# Tuning a nanobody against a SLAP domain-containing protein

The starting design is a nanobody (VHH) modelled against a SLAP domain-containing protein from Bacillales. All structures and binding effects here are computed, not measured.

Target sequence: MQHLQFETAWDKTLSAKDRHFIQEIFLETRISASKENILFTPLWQAVNHQGALLVTVLIHNFSTRALSFNDQTLLYLENGETVAEYSFTLPQLNITGKTSMPWTFIFPATRLNQQPLFENGELVIPE

Starting nanobody: QVQLQESGGGLVQPGGSLRLSCAASGRTDSNYYMGWFRQAPGKGREFVASILWRVGITDYTDSVKGRFTISRDNAKNTMYLQMNNLKPEDTATYYCARYGPGLAYDIDSDDFHWGQGTQVTVSS

A model of the two together, with the target as the first chain:
């Protein structure tokens, strides 16, 4: 059974309304129909004053093995076009098997290929 | 329909501290920034610090890093700026603002919602 978990800082600061919203998205997306063991469900995006792109997703680990990020390349796409590409090493993030967790990935400004439109965004592991 | 009310400005000696507050009304509906901007006489309004409200991620202009801390209280819909080790060049009118997640580069956008400002004066 897939479980929803919040990292400690998220758990301490997330509003009741936003927690409920994430819980609803989890219930809608907790069953994978694809053969992928890892899926990112989009939640929110932003660009900060340094020009960095902040991509917030619900990470689904559908496998039985723990998921971690060690020099793991991720792509942020809009309408099928690569907007940003960056390799993440996040030693603080470890997602146990059959667990979903919200997280914000920060793409440095120098890694943006084009200005994000915040339209039909998706986060993927490249093939 | 966003209303922003700043408080906490004043006169302080160099090296002193002030804490600004910005109370916001009437929103919980979208991903947005709250931020502090400042304007010295004869200069444009400049970015000081921001917080991406839902996720709590902060950002600062270089000249205030290590001295200023932005924070939020979700229950009170209130943002704070703790300003330590104040310098004469920090003298300005400080404005709080609320703006969309894609508007960080466009301070002149009509979609920025501004408070009325509070004066901070750092002088011996």
């Amino acid at each position: 059974m897939q479980h929803l978990q919040f990292e400690t800082a998220w758990d301490k600061t997330l509003s009741a309304k936003d927690r409920h919203f994430i819980q609803e998205i989890f219930l809608e997306t907790r069953i994978s129909a694809s053969k992928e063991n890892i899926l990112f469900t989009p939640l929110w995006q932003a660009v900060n004053h340094q020009g960095a792109l902040l991509v917030t997703v619900l990470i689904h680990n559908f496998s039985t093995r723990a998921l971690s990020f060690n020099d793991q390349t991720l792509l942020y796409l809009e309408n099928g076009e690569t907007v940003a590409e960056y390799s993440f090493t996040l030693p603080q993030l470890n997602i146990t098997g059959k667990t979903s967790m919200p997280w914000t990935f920060i793409f440095p400004a120098t890694r943006l290929n084009q200005q994000p439109l915040f339209e039909n965004g998706e986060l993927v592991i490249p093939e | 329909q966003v209303q922003l009310q700043e408080s906490g400005g004043g006169l302080v000696q160099p090296g002193g501290s002030l804490r600004l507050s910005c109370a916001a009304s009437g929103r919980t509906d979208s991903n947005y920034y709250m931020g502090w901007f400042r304007q010295a006489p004869g200069k444009g309004r400049e970015f000081v610090a921001s917080i991406l409200w839902r996720v709590g991620i902060t950002d600062y202009t270089d000249s205030v890093k290590g001295r200023f801390t932005i924070s939020r209280d979700n229950a009170k819909n209130t943002m704070y700026l703790q300003m330590n080790n104040l310098k004469p060049e920090d003298t300005a009118t400080y404005y709080c603002a609320r703006y969309g997640p894609g508007l960080a580069y466009d301070i002149d956008s009509d979609d920025f919602h501004w408070g009325q400002g509070t004066q901070v004066t750092v002088s011996s």

Numbering is sequential along each chain. The nanobody sits on the target strand from Trp44 to Asn48, with CDR1 and CDR3 hydrogen bonding to its backbone. CDR2 reaches target Trp10, Asp18 and Leu54, while framework and CDR3 residues surround target His49 in the adjoining loop. This design is the first running best.

## p.Leu52Ile

Binder Leu52, in CDR2, rests against target Ala46. How is binding affected by p.Leu52Ile?

Prediction: Negatively, by a wide margin. No reliable pose emerges. Isoleucine is just as hydrophobic but branches nearer the backbone, so shape probably matters here.

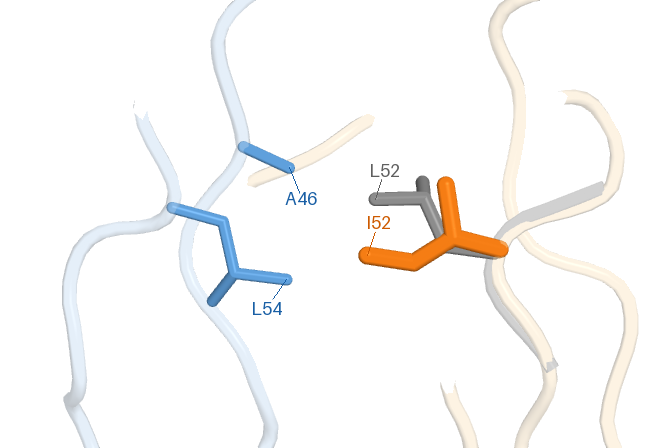
The p.Leu52Ile change laid onto the earlier pose, with the old side chain gray, the new one orange, and target Ala46 and Leu54 blue. Throughout, dashed lines are the polar contacts of just the one model drawn; the text goes by what most predictions agree on, which may be fewer bonds.

## p.Asp29Tyr and p.Pro101Trp

Binder Asp29 (CDR1) grazes target Lys17. Binder Pro101 (CDR3) contacts target Ala46 and Phe118 and shares a backbone hydrogen bond with Val47. True or false: the variant with p.Asp29Tyr and p.Pro101Trp would outperform the running best.

Prediction: False, it would greatly underperform. It cannot be placed with confidence. Tryptophan may be too bulky beside the strand, though either change could be responsible.

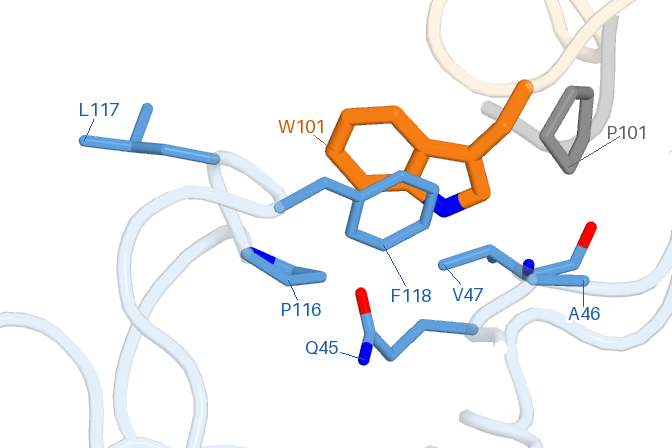
The p.Pro101Trp change laid onto the earlier pose, near target Ala46, Val47 and Phe118.

## p.Tyr33Gln and p.Tyr105Ser

Binder Tyr33 (CDR1) lies across target Ala46, Val47 and Asn48, hydrogen bonding to the backbone of the latter two. Binder Tyr105 (CDR3) touches target Gly51 and bonds to its backbone. Up, down, or flat: binding after p.Tyr33Gln and p.Tyr105Ser?

Prediction: Sharply down. No dependable pose results. Removing two rings plausibly costs packing surface, but their contributions cannot be separated.

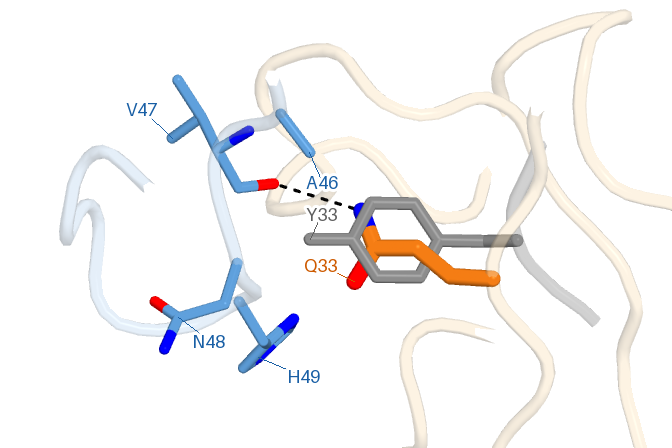
The p.Tyr33Gln change with target Ala46, Val47, Asn48 and His49.

## p.Tyr33Phe

Binder Tyr33 offers the target strand both a ring and a hydroxyl, and phenylalanine keeps only the ring. Is the p.Tyr33Phe variant a stronger or weaker binder than the running best?

Prediction: Stronger, and it becomes the running best. Phe33 still covers target Ala46, Val47 and Asn48, without the hydrogen bonds. Binder Leu52 and Ile57 gain packing against target Leu54 and Ile106 respectively, while binder Arg72 loses its bond to target Thr13. The ring seems to be what counts, and the hydroxyl may not repay the cost of shedding its water.

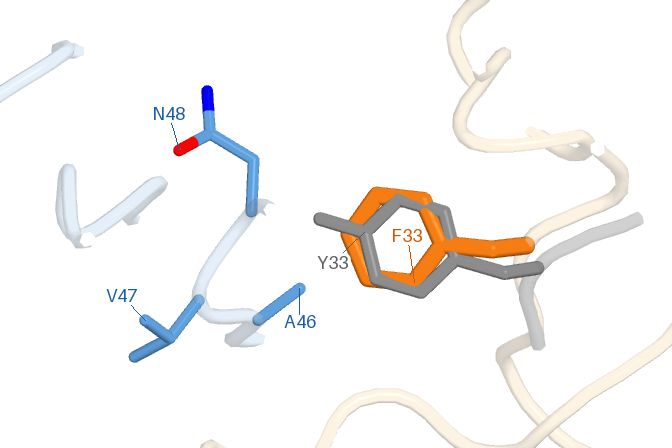
The p.Tyr33Phe change with target Ala46, Val47 and Asn48.

## p.Gly100Pro and p.Leu103Asp

Neither Gly100 nor Leu103, in the binder's CDR3, touches the target steadily. If you tried p.Gly100Pro with p.Leu103Asp, what outcome for binding would you anticipate?

Prediction: A decline. Asp103 only brushes target Val47 and Gln115. Among other shifts, binder Asn31 loses its bond to the target Gln45 backbone. Proline may distort the loop, or a charge may sit poorly beside valine.

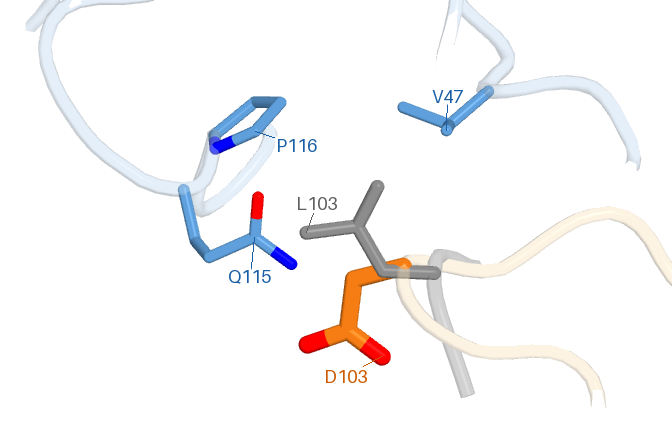
The p.Leu103Asp change with target Val47, Gln115 and Pro116.

## p.Ser50Thr

Binder Ser50 (CDR2) makes faint contact with target His49. Compare the p.Ser50Thr variant with the running best: which binds more tightly?

Prediction: The running best does. Thr50 makes no lasting target contact. Binder Leu103 gains target Phe118, but binder Asp59 and Tyr60 lose their hydrogen bonds to target Gln50. The added methyl may nudge that target loop away.

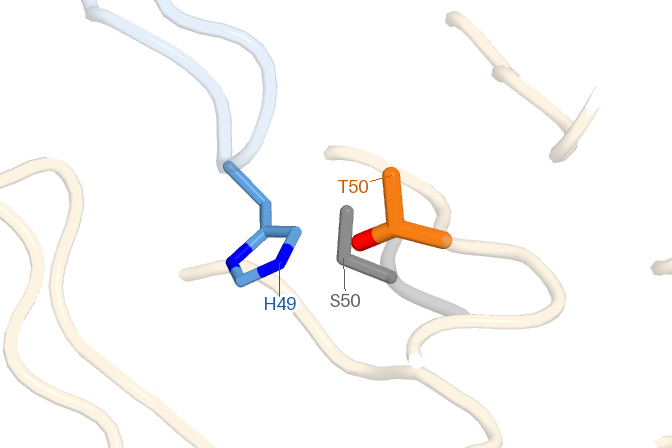
The p.Ser50Thr change with target His49.

## p.Phe33Tyr and p.Tyr105Phe

Binder Phe33 covers target Ala46 to Asn48, and binder Tyr105 now leans on target His49 and bonds to its backbone. How is binding affected by p.Phe33Tyr with p.Tyr105Phe?

Prediction: It isn't, really, so the running best stays. Tyr33 recovers its bonds to the target backbone, and Phe105 meets target His49 and Gly51. Since Tyr33 alone is less favorable than Phe33, Phe105 may be compensating, but it is not tested separately.

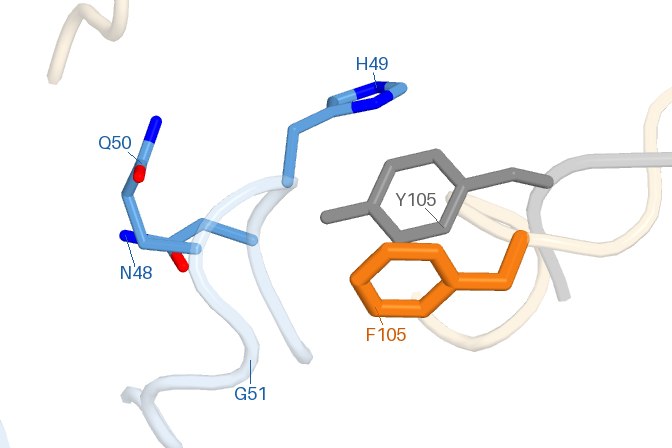
The p.Tyr105Phe change with target Asn48, His49, Gln50 and Gly51.

## p.Pro101Met

Binder Pro101 sits on target Ala46 and pairs, backbone to backbone, with Val47. True or false: the p.Pro101Met variant would outperform the running best.

Prediction: False, it would underperform. Met101 keeps the Ala46 contact but loses the hydrogen bond, although binder Tyr105 picks one up to target Val47. Proline's compact, rigid ring probably positions the backbone for pairing, which also fits the tryptophan variant.

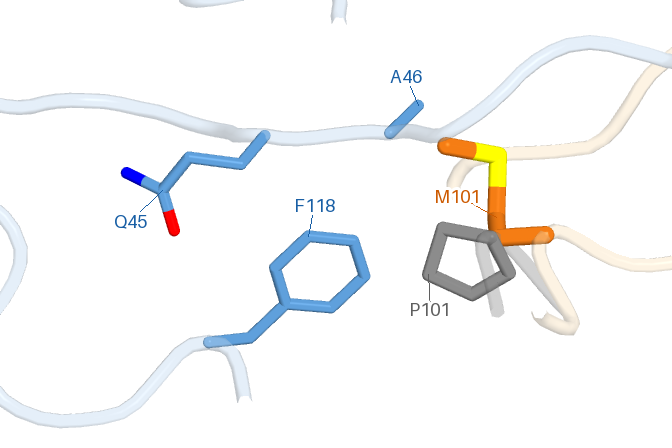
The p.Pro101Met change with target Gln45, Ala46 and Phe118.

## p.Leu103Pro

Binder Leu103 has no consistent partner on the target. Up, down, or flat: binding after p.Leu103Pro?

Prediction: Up, and the change is carried forward. Pro103 settles against target Val47, although binder Asp59 loses its bonds and packing with target Gln50. Proline likely stiffens CDR3 while presenting a small nonpolar surface to the valine.

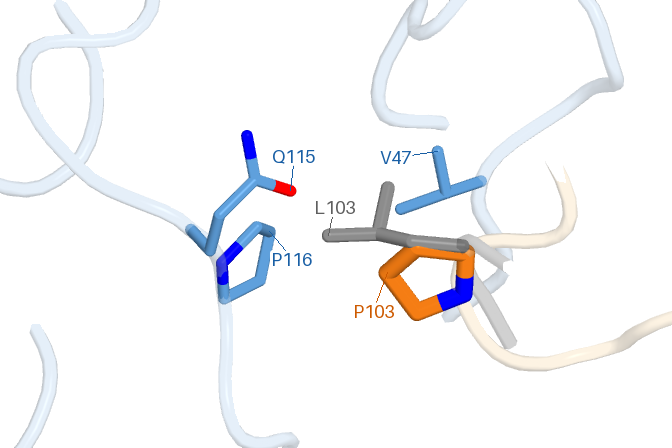
The p.Leu103Pro change with target Val47, Gln115 and Pro116.

## p.Arg54Asn and p.Gly102Glu

Binder Arg54 (CDR2) lies against target Trp44 and forms a salt bridge with Asp18. Binder Gly102 (CDR3) skims target Val47 and Phe118. Is the variant with p.Arg54Asn and p.Gly102Glu a stronger or weaker binder than the running best?

Prediction: Stronger, and both changes are kept. Asn54 retains target Trp44 without the salt bridge, Glu102 rests on target Phe118, and binder Ser30 now hydrogen bonds to target Asp18. These gains may outweigh losing the bridge and binder Leu52's contact with target Leu54, but neither change can be credited alone.

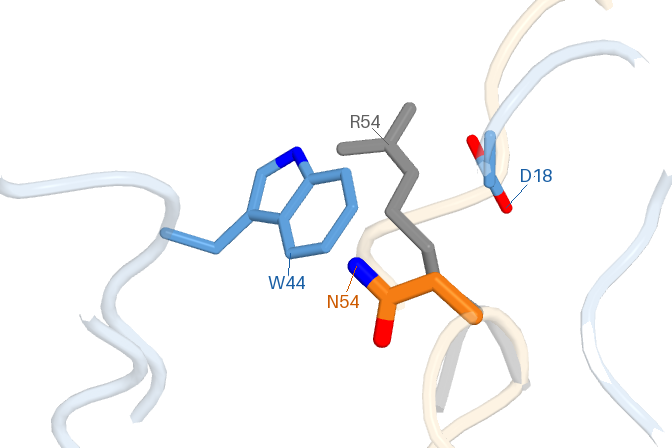
The p.Arg54Asn change with target Asp18 and Trp44.

## p.Val55Gly

Binder Val55 (CDR2) nestles against target Trp10 and Trp44. If you tried p.Val55Gly, what would you anticipate for binding?

Prediction: A steep decline. Gly55 scarcely reaches target Trp10 and Thr13. Deleting the side chain probably leaves a hydrophobic gap by the tryptophans and may loosen the loop.

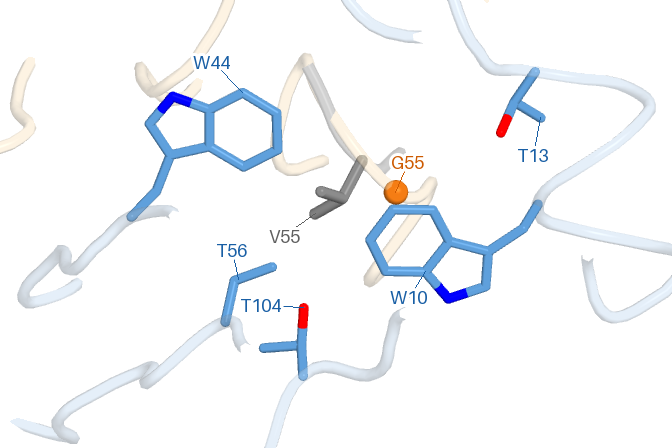
The p.Val55Gly change with target Trp10, Thr13 and Trp44.

## p.Ser30Ile

Binder Ser30 (CDR1) hydrogen bonds to Asp18 in a target helix. Compare the p.Ser30Ile variant with the running best: which binds more tightly?

Prediction: The running best, by far. Ile30 finds no stable target contact. Its side chain cannot donate a hydrogen bond, so losing the link to Asp18 is the likely cost.

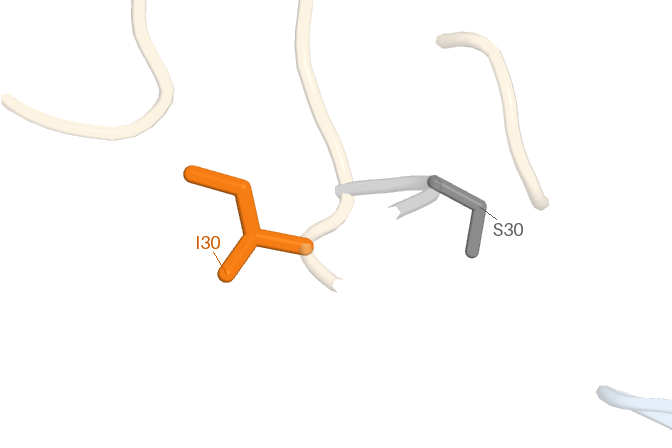
The p.Ser30Ile change, with the old binder laid onto the new pose and no target residue near enough to draw.

## p.Phe112Tyr

Binder Phe112 (CDR3) only just reaches target His49. How is binding affected by p.Phe112Tyr?

Prediction: It isn't, really, and the change is not kept. Tyr112 hydrogen bonds to target His49, and binder Asp59 gains a bond to target Asn48. New polar contacts may simply replace similar ones with water.

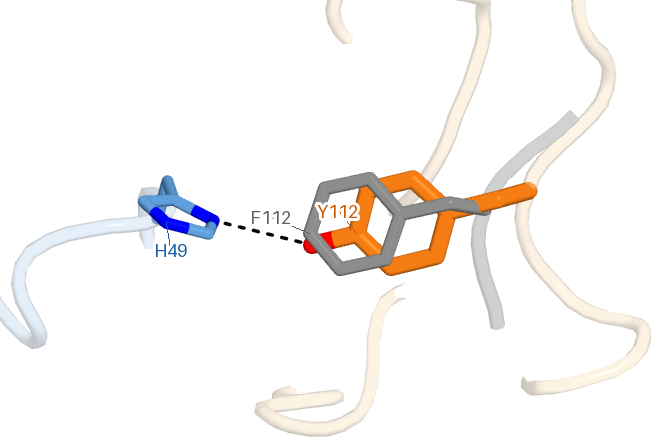
The p.Phe112Tyr change with target His49.

## p.Asn54Lys

Binder Asn54 rests against target Trp44. True or false: the p.Asn54Lys variant would outperform the running best.

Prediction: False, the two would tie, so Asn54 stays. Lys54 keeps target Trp44 and forms a salt bridge with Asp18, and binder Asp29 forms another with target Lys17. However, binder Ser30 and Asn31 lose their hydrogen bonds to the target, suggesting an even trade.

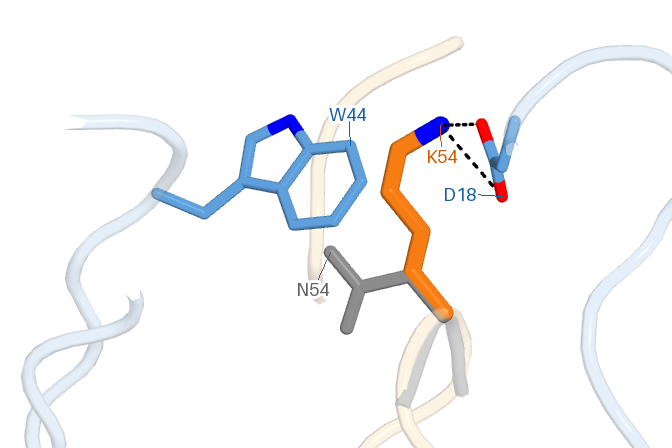
The p.Asn54Lys change with target Asp18 and Trp44.

## p.Asp59Gly

Binder Asp59 (CDR2) now makes only glancing contact with target Asn48 and Gln50. Up, down, or flat: binding after p.Asp59Gly?

Prediction: Far down, with no trustworthy pose. Such light contacts do not explain so large a loss. Glycine's flexibility may unsettle this part of the binder.

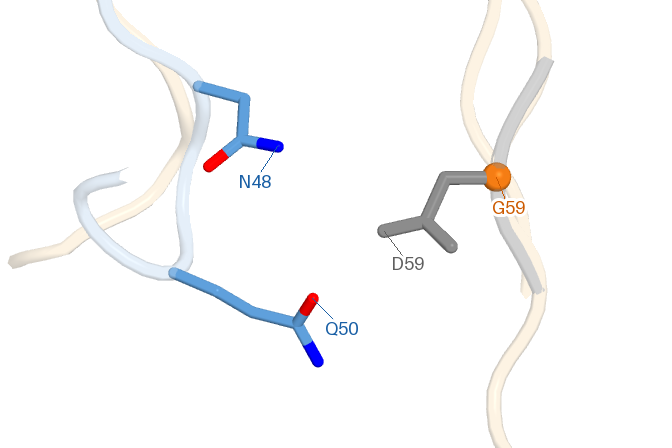
The p.Asp59Gly change laid onto the earlier pose, near target Asn48 and Gln50.

## p.Phe33Lys

Binder Phe33 spans target Ala46, Val47 and Asn48. Is the p.Phe33Lys variant a stronger or weaker binder than the running best?

Prediction: Much weaker. Its placement is uncertain. Lysine presumably buries a charge where a flat ring fits, and the glutamine variant is also consistent with a preference for aromatics.

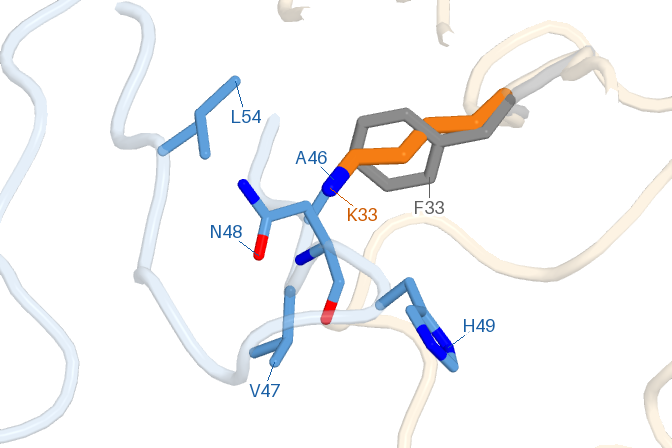
The p.Phe33Lys change laid onto the earlier pose, near target Ala46 to His49 and Leu54.

## p.Val55Tyr

Binder Val55 touches both Trp10 and Trp44 of the target. If you tried p.Val55Tyr, what outcome for binding would you anticipate?

Prediction: A large decline, with no convincing pose. Tyrosine probably overfills a space that glycine leaves empty.

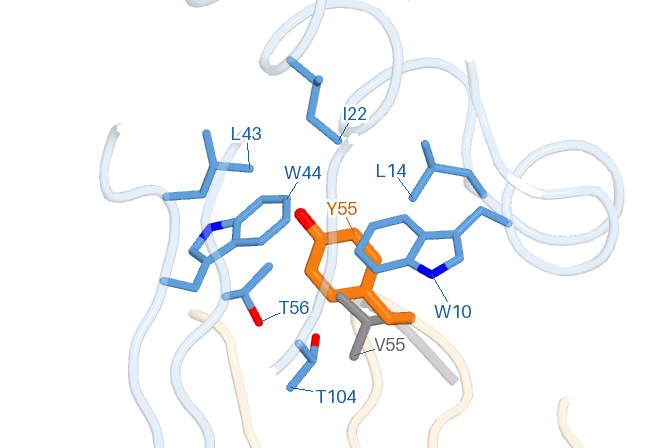
The p.Val55Tyr change laid onto the earlier pose, near target Trp10, Leu14, Trp44 and Thr56.

## p.Ile107Thr

Binder Ile107 (CDR3) lightly brushes target His49. Compare the p.Ile107Thr variant with the running best: which binds more tightly?

Prediction: The variant, which becomes the running best. Thr107 still hardly meets His49, so its own contacts do not explain the gain. The effect may be indirect: binder Phe47 and Leu52 gain packing against target Gln50 and Leu54 respectively, and binder Asp59 bonds to target Asn48. Yet the same gains accompany p.Phe112Tyr without benefit.

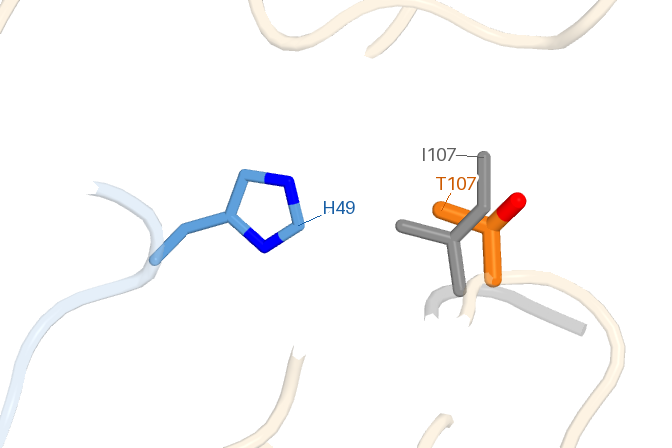
The p.Ile107Thr change with target His49.

## The overall best design

The best design carries p.Tyr33Phe, p.Arg54Asn, p.Gly102Glu, p.Leu103Pro and p.Ile107Thr. It is predicted to bind far better than the start, with a confidently modelled interface.

Final nanobody: QVQLQESGGGLVQPGGSLRLSCAASGRTDSNYFMGWFRQAPGKGREFVASILWNVGITDYTDSVKGRFTISRDNAKNTMYLQMNNLKPEDTATYYCARYGPEPAYDTDSDDFHWGQGTQVTVSS

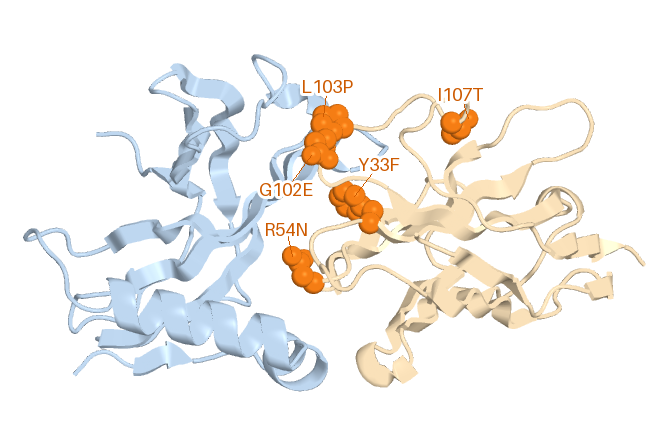
The final complex, with the target pale blue, the binder pale orange and the side chains that differ from the start as orange spheres.

## What this target wants

Along target Ala46 to Asn48, the predictions favor well-shaped nonpolar side chains on the binder: an aromatic at 33, preferably phenylalanine, leucine at 52, and prolines at 101 and 103. Target Trp10 and Trp44 favor a compact hydrophobe, valine, at binder position 55.

Among polar binder residues, the predictions favor keeping Asp59, near target Asn48 and Gln50, along with Ser50 and Thr107. Target Asp18 appears to want a partner, either binder Ser30 or, about equally, Lys54. Binder Glu102, against target Phe118, is supported only together with Asn54. Binder aromatics Phe37, Phe47, Tyr99 and Tyr105 surround target His49, though none is varied alone.

The predictions argue against lysine at binder position 33, isoleucine at 30 or 52, threonine at 50, glycine at 55 or 59, and bulkier residues at 55 or 101. An extra hydrogen bond or salt bridge does not by itself ensure better predicted binding.